Designing a minibinder against the ALK MAM domain

The target is a MAM domain from the extracellular part of human ALK, a receptor tyrosine kinase. The binding site spans several strands and their neighboring loops, mixing hydrophobic side chains with charged ones.

Target sequence: LECSFDFPCELEYSPPLHDLRNQSWSWRRIPSEEASQMDLLDGPGAERSKEMPRGSFLLLNTSADSKHTILSPWMRSSSEHCTLAVSVHRHLQPSGRYIAQLLPHNEAAREILLMPTPGKHGWTVLQGRIGRPDNPFRVALEYISSGNRSLSAVDFFALKNCSE

Starting binder, 88 residues: GKYKYIDRFSPEELVFIMDIVAYRYDLPLNVADAFGRYIASRREGSSSIDAELAREVGASSVEEFRAEMEKRAREVQELIREYEEAQQ

Structure prediction before any mutation:
């Protein structure tokens, strides 16, 4: 599974995706050109617009204590090298935090330890090992924010090397 | 450096790691940002922003803030160590 948000993906969103103006609390799929025009010049849109013809990414603009989740479909892994990789943008202030969880079928959730690696143009790639769970599983990426204004973006969501 | 594993990461990367620690210990969201700025300041040889950071996170004194940041640095270091050793 690899999703760059250039096209609809088989991910679930909580709250659901929303295209309406004046909504404030859901992930939006947004073209990089539009983000550059919204006074996000030092944010994800500006960085992508400097590089290449632009696709889209998910954008979240929130101002309340909230949790926003991206949830994978049900998956299996036959490889110990199965890895979650997500590319995120995070302003230093104010911010929320990114947490990932593995949700095995009929088992307790457990944390996927997301470790940063350098991304390009201000994006950070977070990676975490999933391995080979015994049961089918889903993966959740959660963005947890405070009552302060918070801006979050996701450029891709991928499960890599899950098949031998 | 003082922290074998932390020294491999930029301050921005350390904020993402500190987010994990903060989640596990139910710490306020602004602690990770304060930690990143604390580390960046120390790498530049400065402590001039310590009082500002202490106020932002609600520490009762600069000394308590500094002690808290060093405690979190040890926790971040241990987390990185566990991650890297598990990759073998």
């Amino acid at each position: 599974l690899e999703c760059s948000f250039d096209f609809p993906c088989e991910l679930e969103y909580s709250p659901p995706l929303h295209d309406l103006r004046n909504q404030s609390w859901s992930w939006r799929r947004i073209p990089s050109e539009e983000a550059s025009q919204m006074d996000l010049l030092d944010g994800p849109g500006a960085e992508r617009s400097k590089e290449m013809p632009r696709g889209s990414f998910l954008l979240l603009n929130t101002s309340a204590d909230s949790k926003h989740t991206i949830l994978s479909p049900w998956m299996r892994s036959s490889s110990e090298h199965c890895t979650l990789a997500v590319s995120v943008h995070r302003h230093l202030q104010p911010s929320g935090r990114y947490i990932a969880q593995l949700l095995p079928h009929n088992e307790a959730a457990r944390e996927i330890l997301l470790m940063p690696t350098p991304g390009k143009h201000g994006w950070t790639v977070l990676q975490g090992r999933i391995g080979r769970p015994d049961n089918p599983f889903r993966v959740a990426l959660e963005y947890i924010s405070s009552g302060n204004r918070s801006l979050s973006a996701v450029d891709f969501f991928a499960l890599k090397n899950c098949s031998e | 450096g003082k922290y074998k594993y932390i020294d491999r990461f930029s301050p921005e990367e350390l904020v993402f790691i500190m987010d994990i620690v903060a989640y596990r210990y139910d710490l306020p969201l602004n602690v990770a940002d304060a930690f990143g700025r604390y580390i960046a300041s120390r790498r530049e040889g400065s402590s001039s922003i310590d009082a500002e950071l202490a106020r932002e996170v609600g520490a009762s004194s600069v000394e308590e803030f500094r002690a808290e940041m060093e405690k979190r640095a040890r926790e971040v270091q241990e987390l990185i160590r566990e991650y890297e050793e598990a990759q073998q």

The binder's first helix lies across the site, assisted by nearby loops and the second and fourth helices. Every structure and outcome here is computed, with nothing measured in a laboratory. Each trial mutates the parent sequence, meaning the best binder so far.

Q: Do I20T and L29Y help or harm predicted binding?

A: They help slightly. In the binder's first helix, Ile20 rests against target Leu113, while Thr20 only grazes that area. In the following loop, Tyr29 keeps the leucine's contacts with target Arg97, Ser145 and Ser146 and adds Ser95, Gly96 and Ile144. The ring's broader coverage may contribute, but neither mutation is tested alone. Both enter the parent sequence.

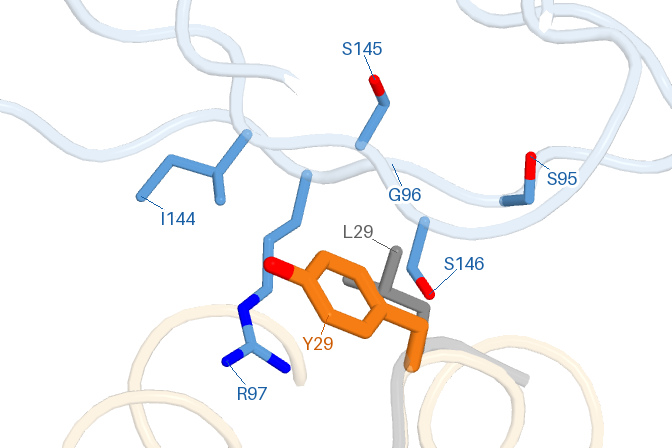
L29Y beside target Ser95, Arg97 and Ile144, with the old side chain gray, the new one orange and target residues blue. In every panel, a dashed line is a polar contact in that particular model; the text follows the consensus of the predictions, so the two can differ.

Q: Is the E13Q, F16Y variant expected to bind better or worse than the parent sequence?

A: Slightly better. Both first-helix positions keep their partners: Gln13 meets target Pro116, and Tyr16 sits among target Val88, Arg90, Tyr98, Thr124 and Leu126. A hydroxyl may suit this partly polar pocket, though the unchanged contacts do not explain the gain. Both mutations are carried forward.

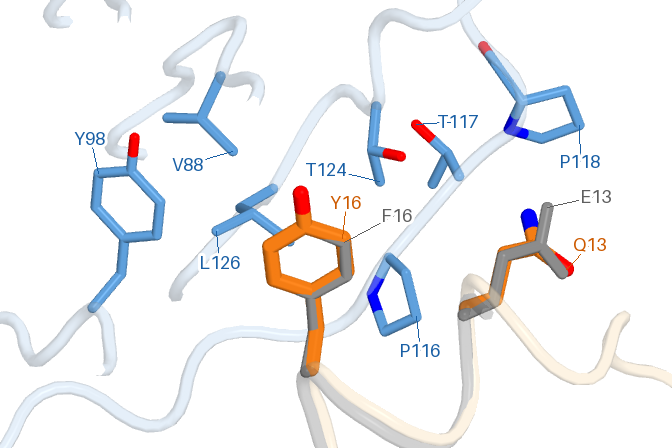
F16Y and E13Q with target Val88, Tyr98, Pro116 and Leu126.

Q: Is T20G with I80K a neutral change for predicted binding?

A: No, it is detrimental. Gly20 gives up the threonine's contact with target Leu113, and Lys80, in the fourth helix, loses the isoleucine's contact with target Met115. Lost hydrophobic packing is a plausible cause, and glycine may also loosen the helix. The parent sequence stays.

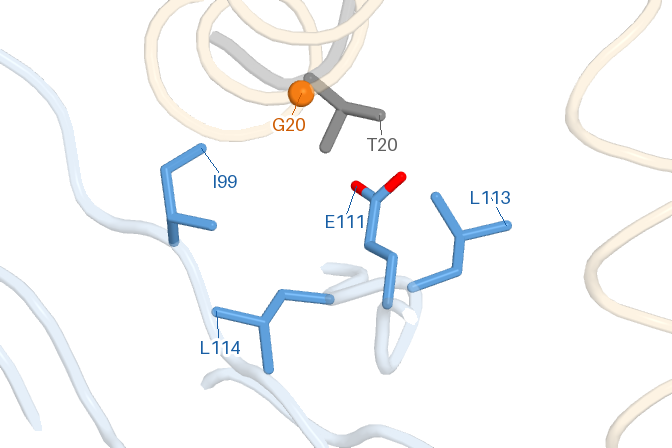
T20G near target Ile99, Glu111 and Leu113.

Q: Say we put Y16N and Y29A into the binder. Gain, loss or no real change?

A: A large predicted loss. The tyrosines had covered the pocket around target Tyr98 and the surface around target Arg97. With both replaced by smaller residues, the binder cannot be placed reliably, so its new contacts are unknown. Lost aromatic packing probably matters, and neither mutation is kept.

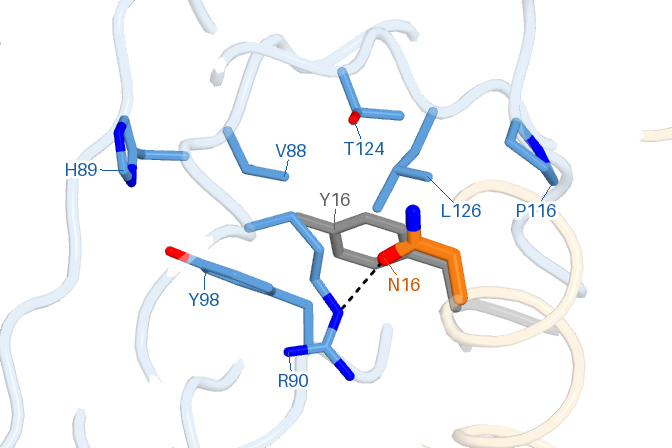
Y16N with target Val88, Arg90, Tyr98 and Leu126.

Q: Do Y16F and E68F bring a gain in affinity?

A: No, predicted affinity is about the same. Phe16 fills the tyrosine's pocket and also touches target Pro116, suggesting that the hydroxyl is dispensable. Binder position 68, in the fourth helix, has no consistent contact with the target before or after. The parent sequence is retained.

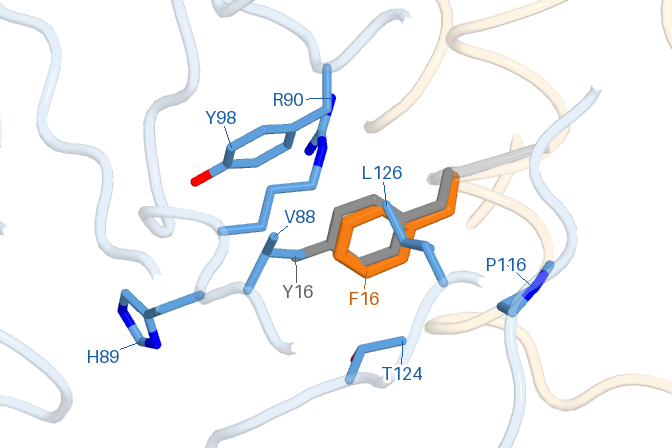
Y16F among target Arg90, Tyr98, Pro116 and Leu126.

Q: Do Y16Q and A22Y weaken or strengthen the modelled association?

A: They weaken it greatly, leaving no trustworthy binding arrangement. Gln16 removes the ring from the target pocket, while Tyr22 adds bulk where the first helix's alanine only brushed target Arg97. Either could hurt, although the resemblance to the Y16N trial points toward the missing ring. Both are discarded.

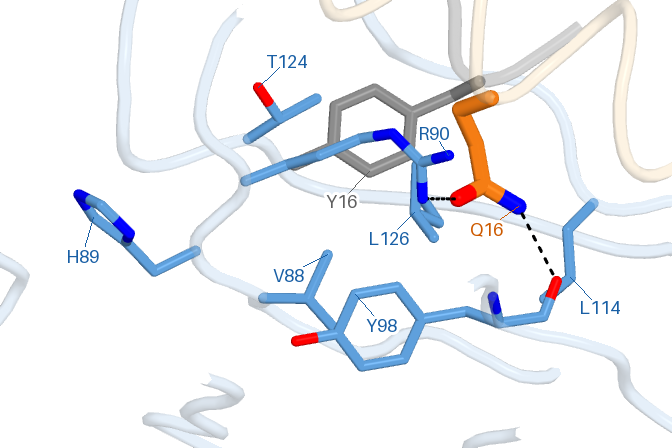
Y16Q with target Val88, Arg90, Tyr98 and Thr124.

Q: Does pairing Y16F with T20V help or harm?

A: It harms predicted binding. Phe16 keeps the pocket contacts and Val20 still meets target Leu113, so contacts offer little explanation. Since Y16F was tolerated earlier, suspicion falls on valine, which replaces threonine's hydroxyl with a methyl group. Some polarity may be useful at binder position 20. The parent sequence stands.

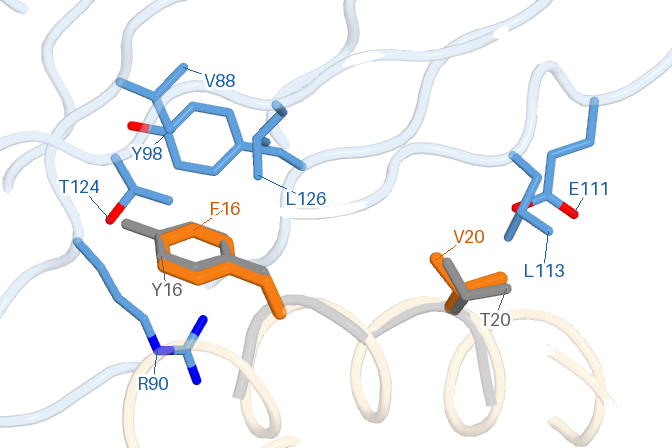
Y16F and T20V with target Arg90, Tyr98, Glu111 and Leu113.

Q: Before ordering a D19H, Y29T variant, should we expect better or worse binding?

A: Worse; predicted binding drops. Asp19, in the binder's first helix, forms a salt bridge with target Arg90. His19 trades it for hydrogen bonds to the backbone of target Gly96 and Tyr98. Thr29 hydrogen-bonds to target Ser146 but loses the tyrosine's packing against Arg97, Ile144 and Ser145. The new bonds apparently fail to compensate, even with binder Glu12 now pairing with target Arg90. Neither mutation is adopted.

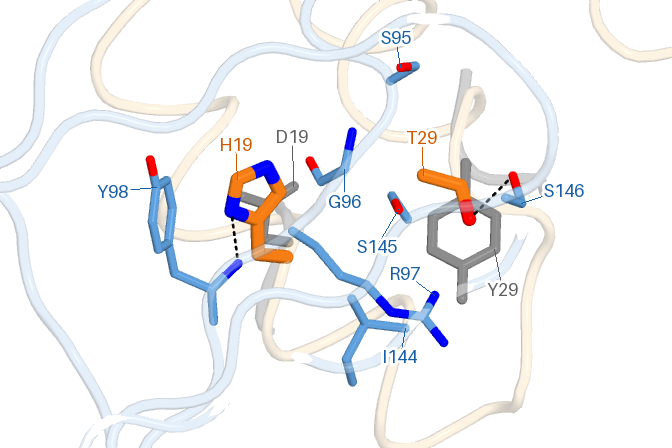
Y29T and D19H beside target Gly96, Arg97, Tyr98 and Ser146.

Q: Are A22E and Y83W neutral as far as binding goes?

A: No, they are predicted to be highly detrimental. Glu22, like alanine, hardly reaches target Arg97. Trp83, in the fourth helix, keeps the contacts with target Leu113 and Met115 and adds Gln127. Elsewhere, binder Arg24 loses its salt bridge to target Glu111, and binder Leu27 its backbone hydrogen bond to target Arg97. The pair may shift how the binder sits, and it is dropped.

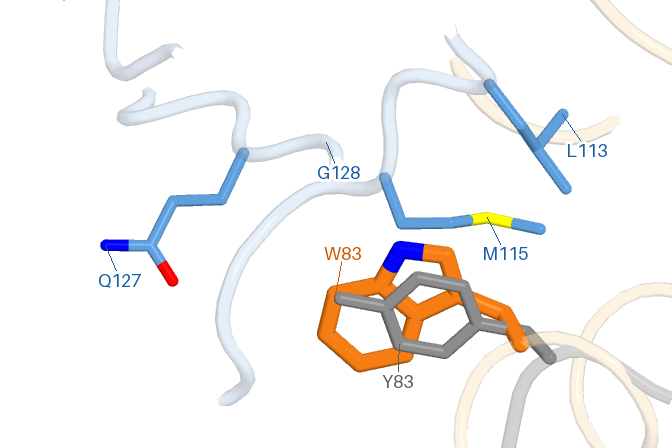
Y83W near target Leu113, Met115 and Gln127.

Q: Suppose we introduce Y16F and Y29P. Gain, loss or no real change?

A: No real change in computed binding. Phe16 preserves the pocket contacts, while Pro29 retains only target Ser146 from the tyrosine's broad footprint. Extensive packing by this binder loop position therefore seems optional. The parent sequence remains as it is.

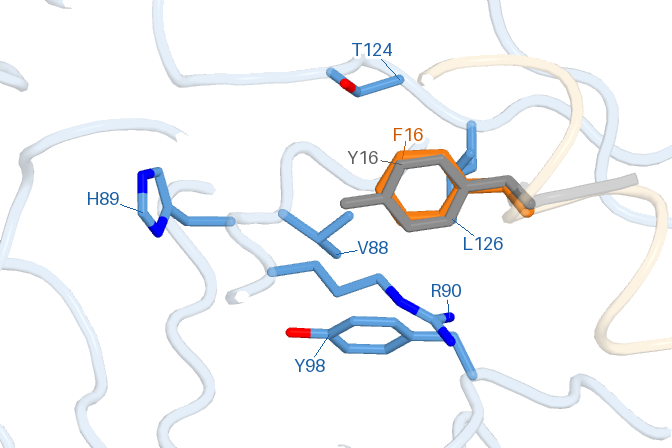
Y16F beside target Val88, His89, Arg90 and Tyr98.

Q: Is D19Y with Y23T a gain-of-affinity change?

A: No, it sharply reduces predicted affinity. Tyr19 touches and hydrogen-bonds to target Arg90 but cannot replace aspartate's charge. One helical turn along, Thr23 keeps the tyrosine's contact with target Ile99 and loses Ile144. Binder Leu27 also loses its backbone bond to target Arg97. Both replacements of Asp19 accompany losses, suggesting that its salt bridge matters, though neither is isolated. The pair is set aside.

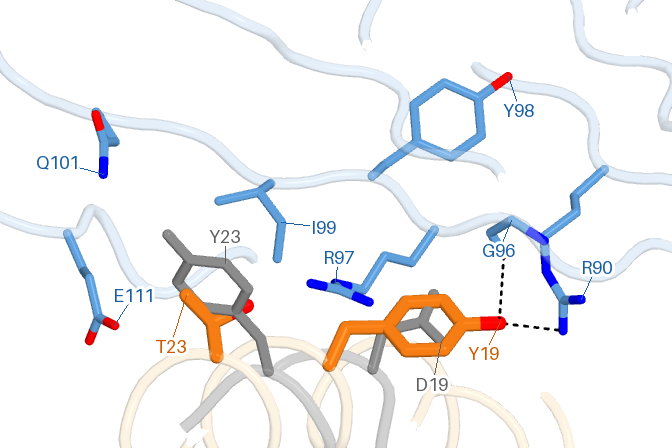
D19Y and Y23T with target Arg90, Gly96, Arg97 and Ile99.

Q: Does the Y16F, Y29A variant weaken or strengthen the predicted association?

A: It weakens it slightly. Phe16 holds the same pocket, while Ala29 shrinks the loop's packing to target Ser146 and makes a backbone hydrogen bond to target Arg97. Y29A fared far worse alongside Y16N, so the comparison strongly favors phenylalanine over asparagine at binder position 16. The parent sequence keeps both tyrosines.

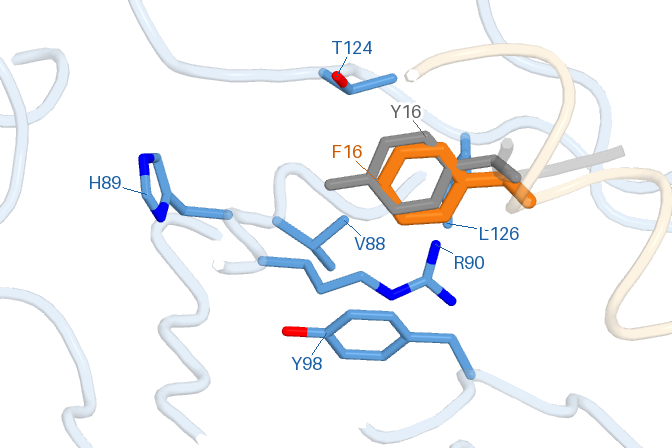
Y16F with target Tyr98, Thr124 and Leu126.

Q: Do Y29A and A32S help or harm modelled binding?

A: Neither, really. Ala29 again packs only against target Ser146. In the second helix, Ser32 lightly brushes target Arg90, where alanine had no lasting contact. With binder Tyr16 intact, a small residue at position 29 appears tolerable, although serine could be compensating. Neither mutation is carried forward.

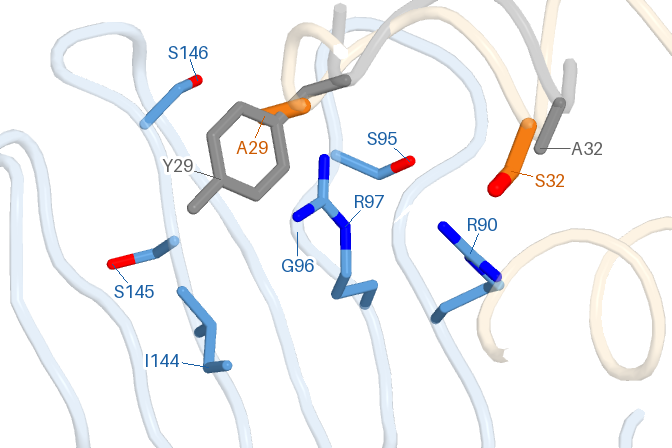
Y29A and A32S near target Arg90, Arg97 and Ser146.

Q: Would a Y25P, Y29L variant bind better or worse than the parent sequence?

A: Far worse, by prediction, with no dependable placement on the target. Binder Tyr25 makes no regular target contact, but proline removes a backbone hydrogen-bond donor and may distort the end of the first helix. That seems likelier than harm from Leu29, which the starting design accommodated beside target Arg97. Both are rejected.

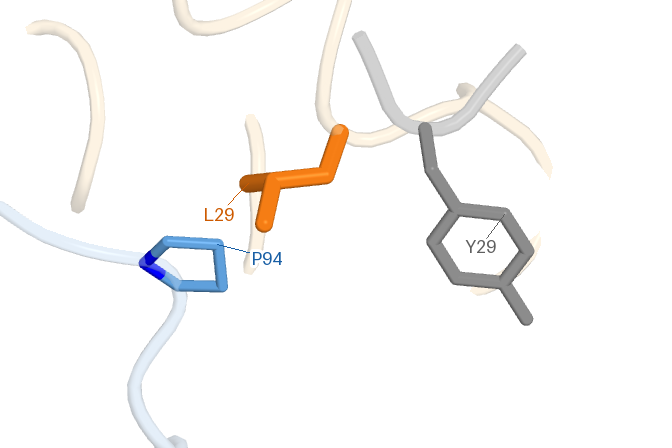
Y29L near target Pro94, with the old binder superimposed on the new pose.

Q: Is the combination of Y16I and Y29P neutral?

A: No, it is very detrimental to predicted binding. Ile16 still touches target Arg90, Thr124 and Leu126 but loses Val88 and Tyr98. Pro29 keeps only target Arg97 and Ser146. Because Y29P was tolerated with Phe16, isoleucine is implicated: the pocket seems to need the reach and flat shape of a ring, beyond simple hydrophobicity. The parent sequence is unchanged.

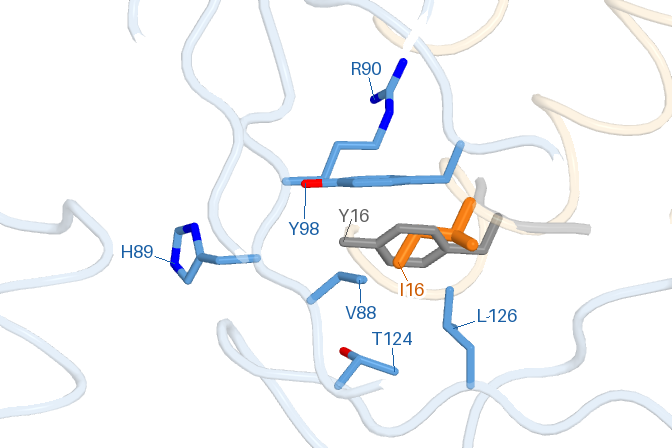
Y16I among target Val88, Arg90, Tyr98 and Leu126.

Q: Say we make Q13E and Y29L. Gain, loss or no real change?

A: No real change is predicted. Both restore starting residues. Glu13 keeps the contact with target Pro116, adds Pro118 and hydrogen-bonds to the backbone of Gly119. Leu29 covers less than tyrosine, retaining target Arg97, Ser145 and Ser146. The effects may be small or may cancel, and the parent sequence keeps Gln13 and Tyr29.

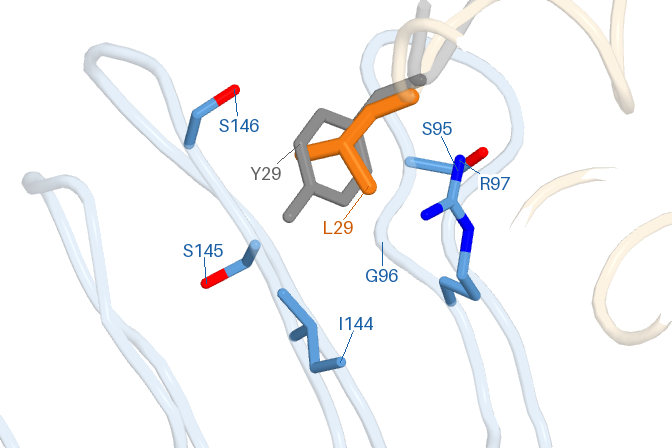
Y29L beside target Arg97, Ser145 and Ser146.

Q: Do I17L and Y23Q bring a gain in affinity?

A: Yes, predicted affinity improves. In the first helix, Leu17 lies against target Met115 and Pro116, as isoleucine did. Gln23 keeps target Ile99 and gives up Ile144, but now touches and hydrogen-bonds to target Arg97. Binder Asp19 also gains a bond to the backbone of target Tyr98. Glutamine's amide suits an arginine partner, though a better leucine fit could share the credit. Both mutations join the parent sequence.

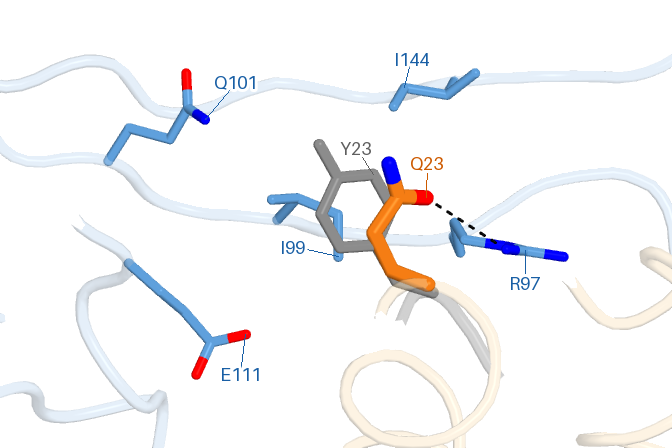
Y23Q with target Arg97, Ile99 and Ile144.

Q: Do Q13Y and D33I weaken or strengthen the computed association?

A: They weaken it severely. In the parent sequence, Gln13 meets target Pro116 and the second helix's Asp33 meets target Pro94. The variant has no reliable docked position, so the cause is uncertain. Tyrosine may crowd its neighbors, or isoleucine may suit a polar edge poorly. Neither is kept.

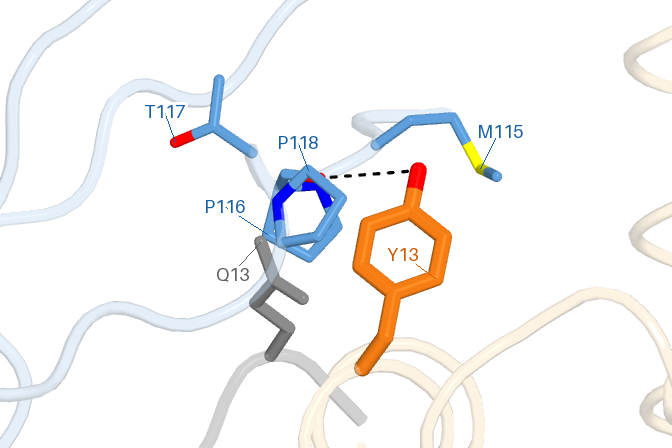
Q13Y near target Met115, Pro116, Thr117 and Pro118.

The best design carries E13Q, F16Y, I17L, I20T, Y23Q and L29Y, and its predicted binding is far better than that of the starting binder.

Final sequence: GKYKYIDRFSPEQLVYLMDTVAQRYDLPYNVADAFGRYIASRREGSSSIDAELAREVGASSVEEFRAEMEKRAREVQELIREYEEAQQ

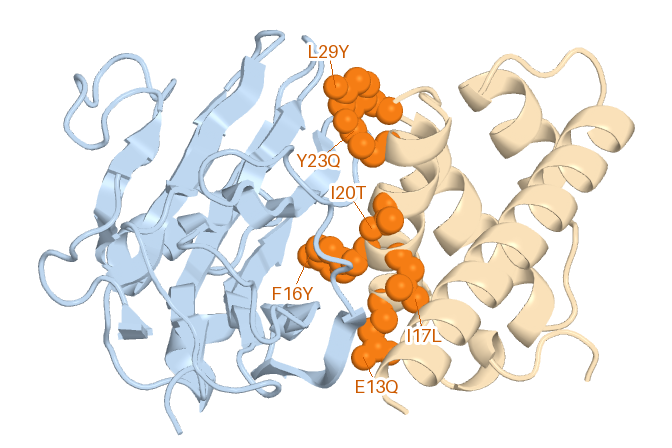
The whole final complex, with the target pale blue, the binder pale orange and side chains that differ from the start shown as orange spheres.

The predictions favor an interface carried by the binder's first helix. The clearest preference is an aromatic ring at position 16, tyrosine or phenylalanine, in the pocket formed by target Val88, Arg90, Tyr98, Thr124 and Leu126. Paired mutations give more tentative support to Asp19 opposite target Arg90, Thr20 by target Leu113, and Leu17 together with Gln23, facing target Met115 and Arg97 respectively. The best design also preserves the bonds from binder Arg24 to target Glu111 and from the backbone of binder Leu27 to target Arg97, along with fourth-helix packing on target Leu113 and Met115. Binder position 29 covers the most surface as tyrosine but tolerates smaller residues.

The predictions argue against asparagine, glutamine or isoleucine at binder position 16. With less certainty, they also disfavor removing the charge at 19, glycine or valine at 20, proline at 25 and larger residues at 22, as well as the combination of tyrosine at 13 with isoleucine at 33.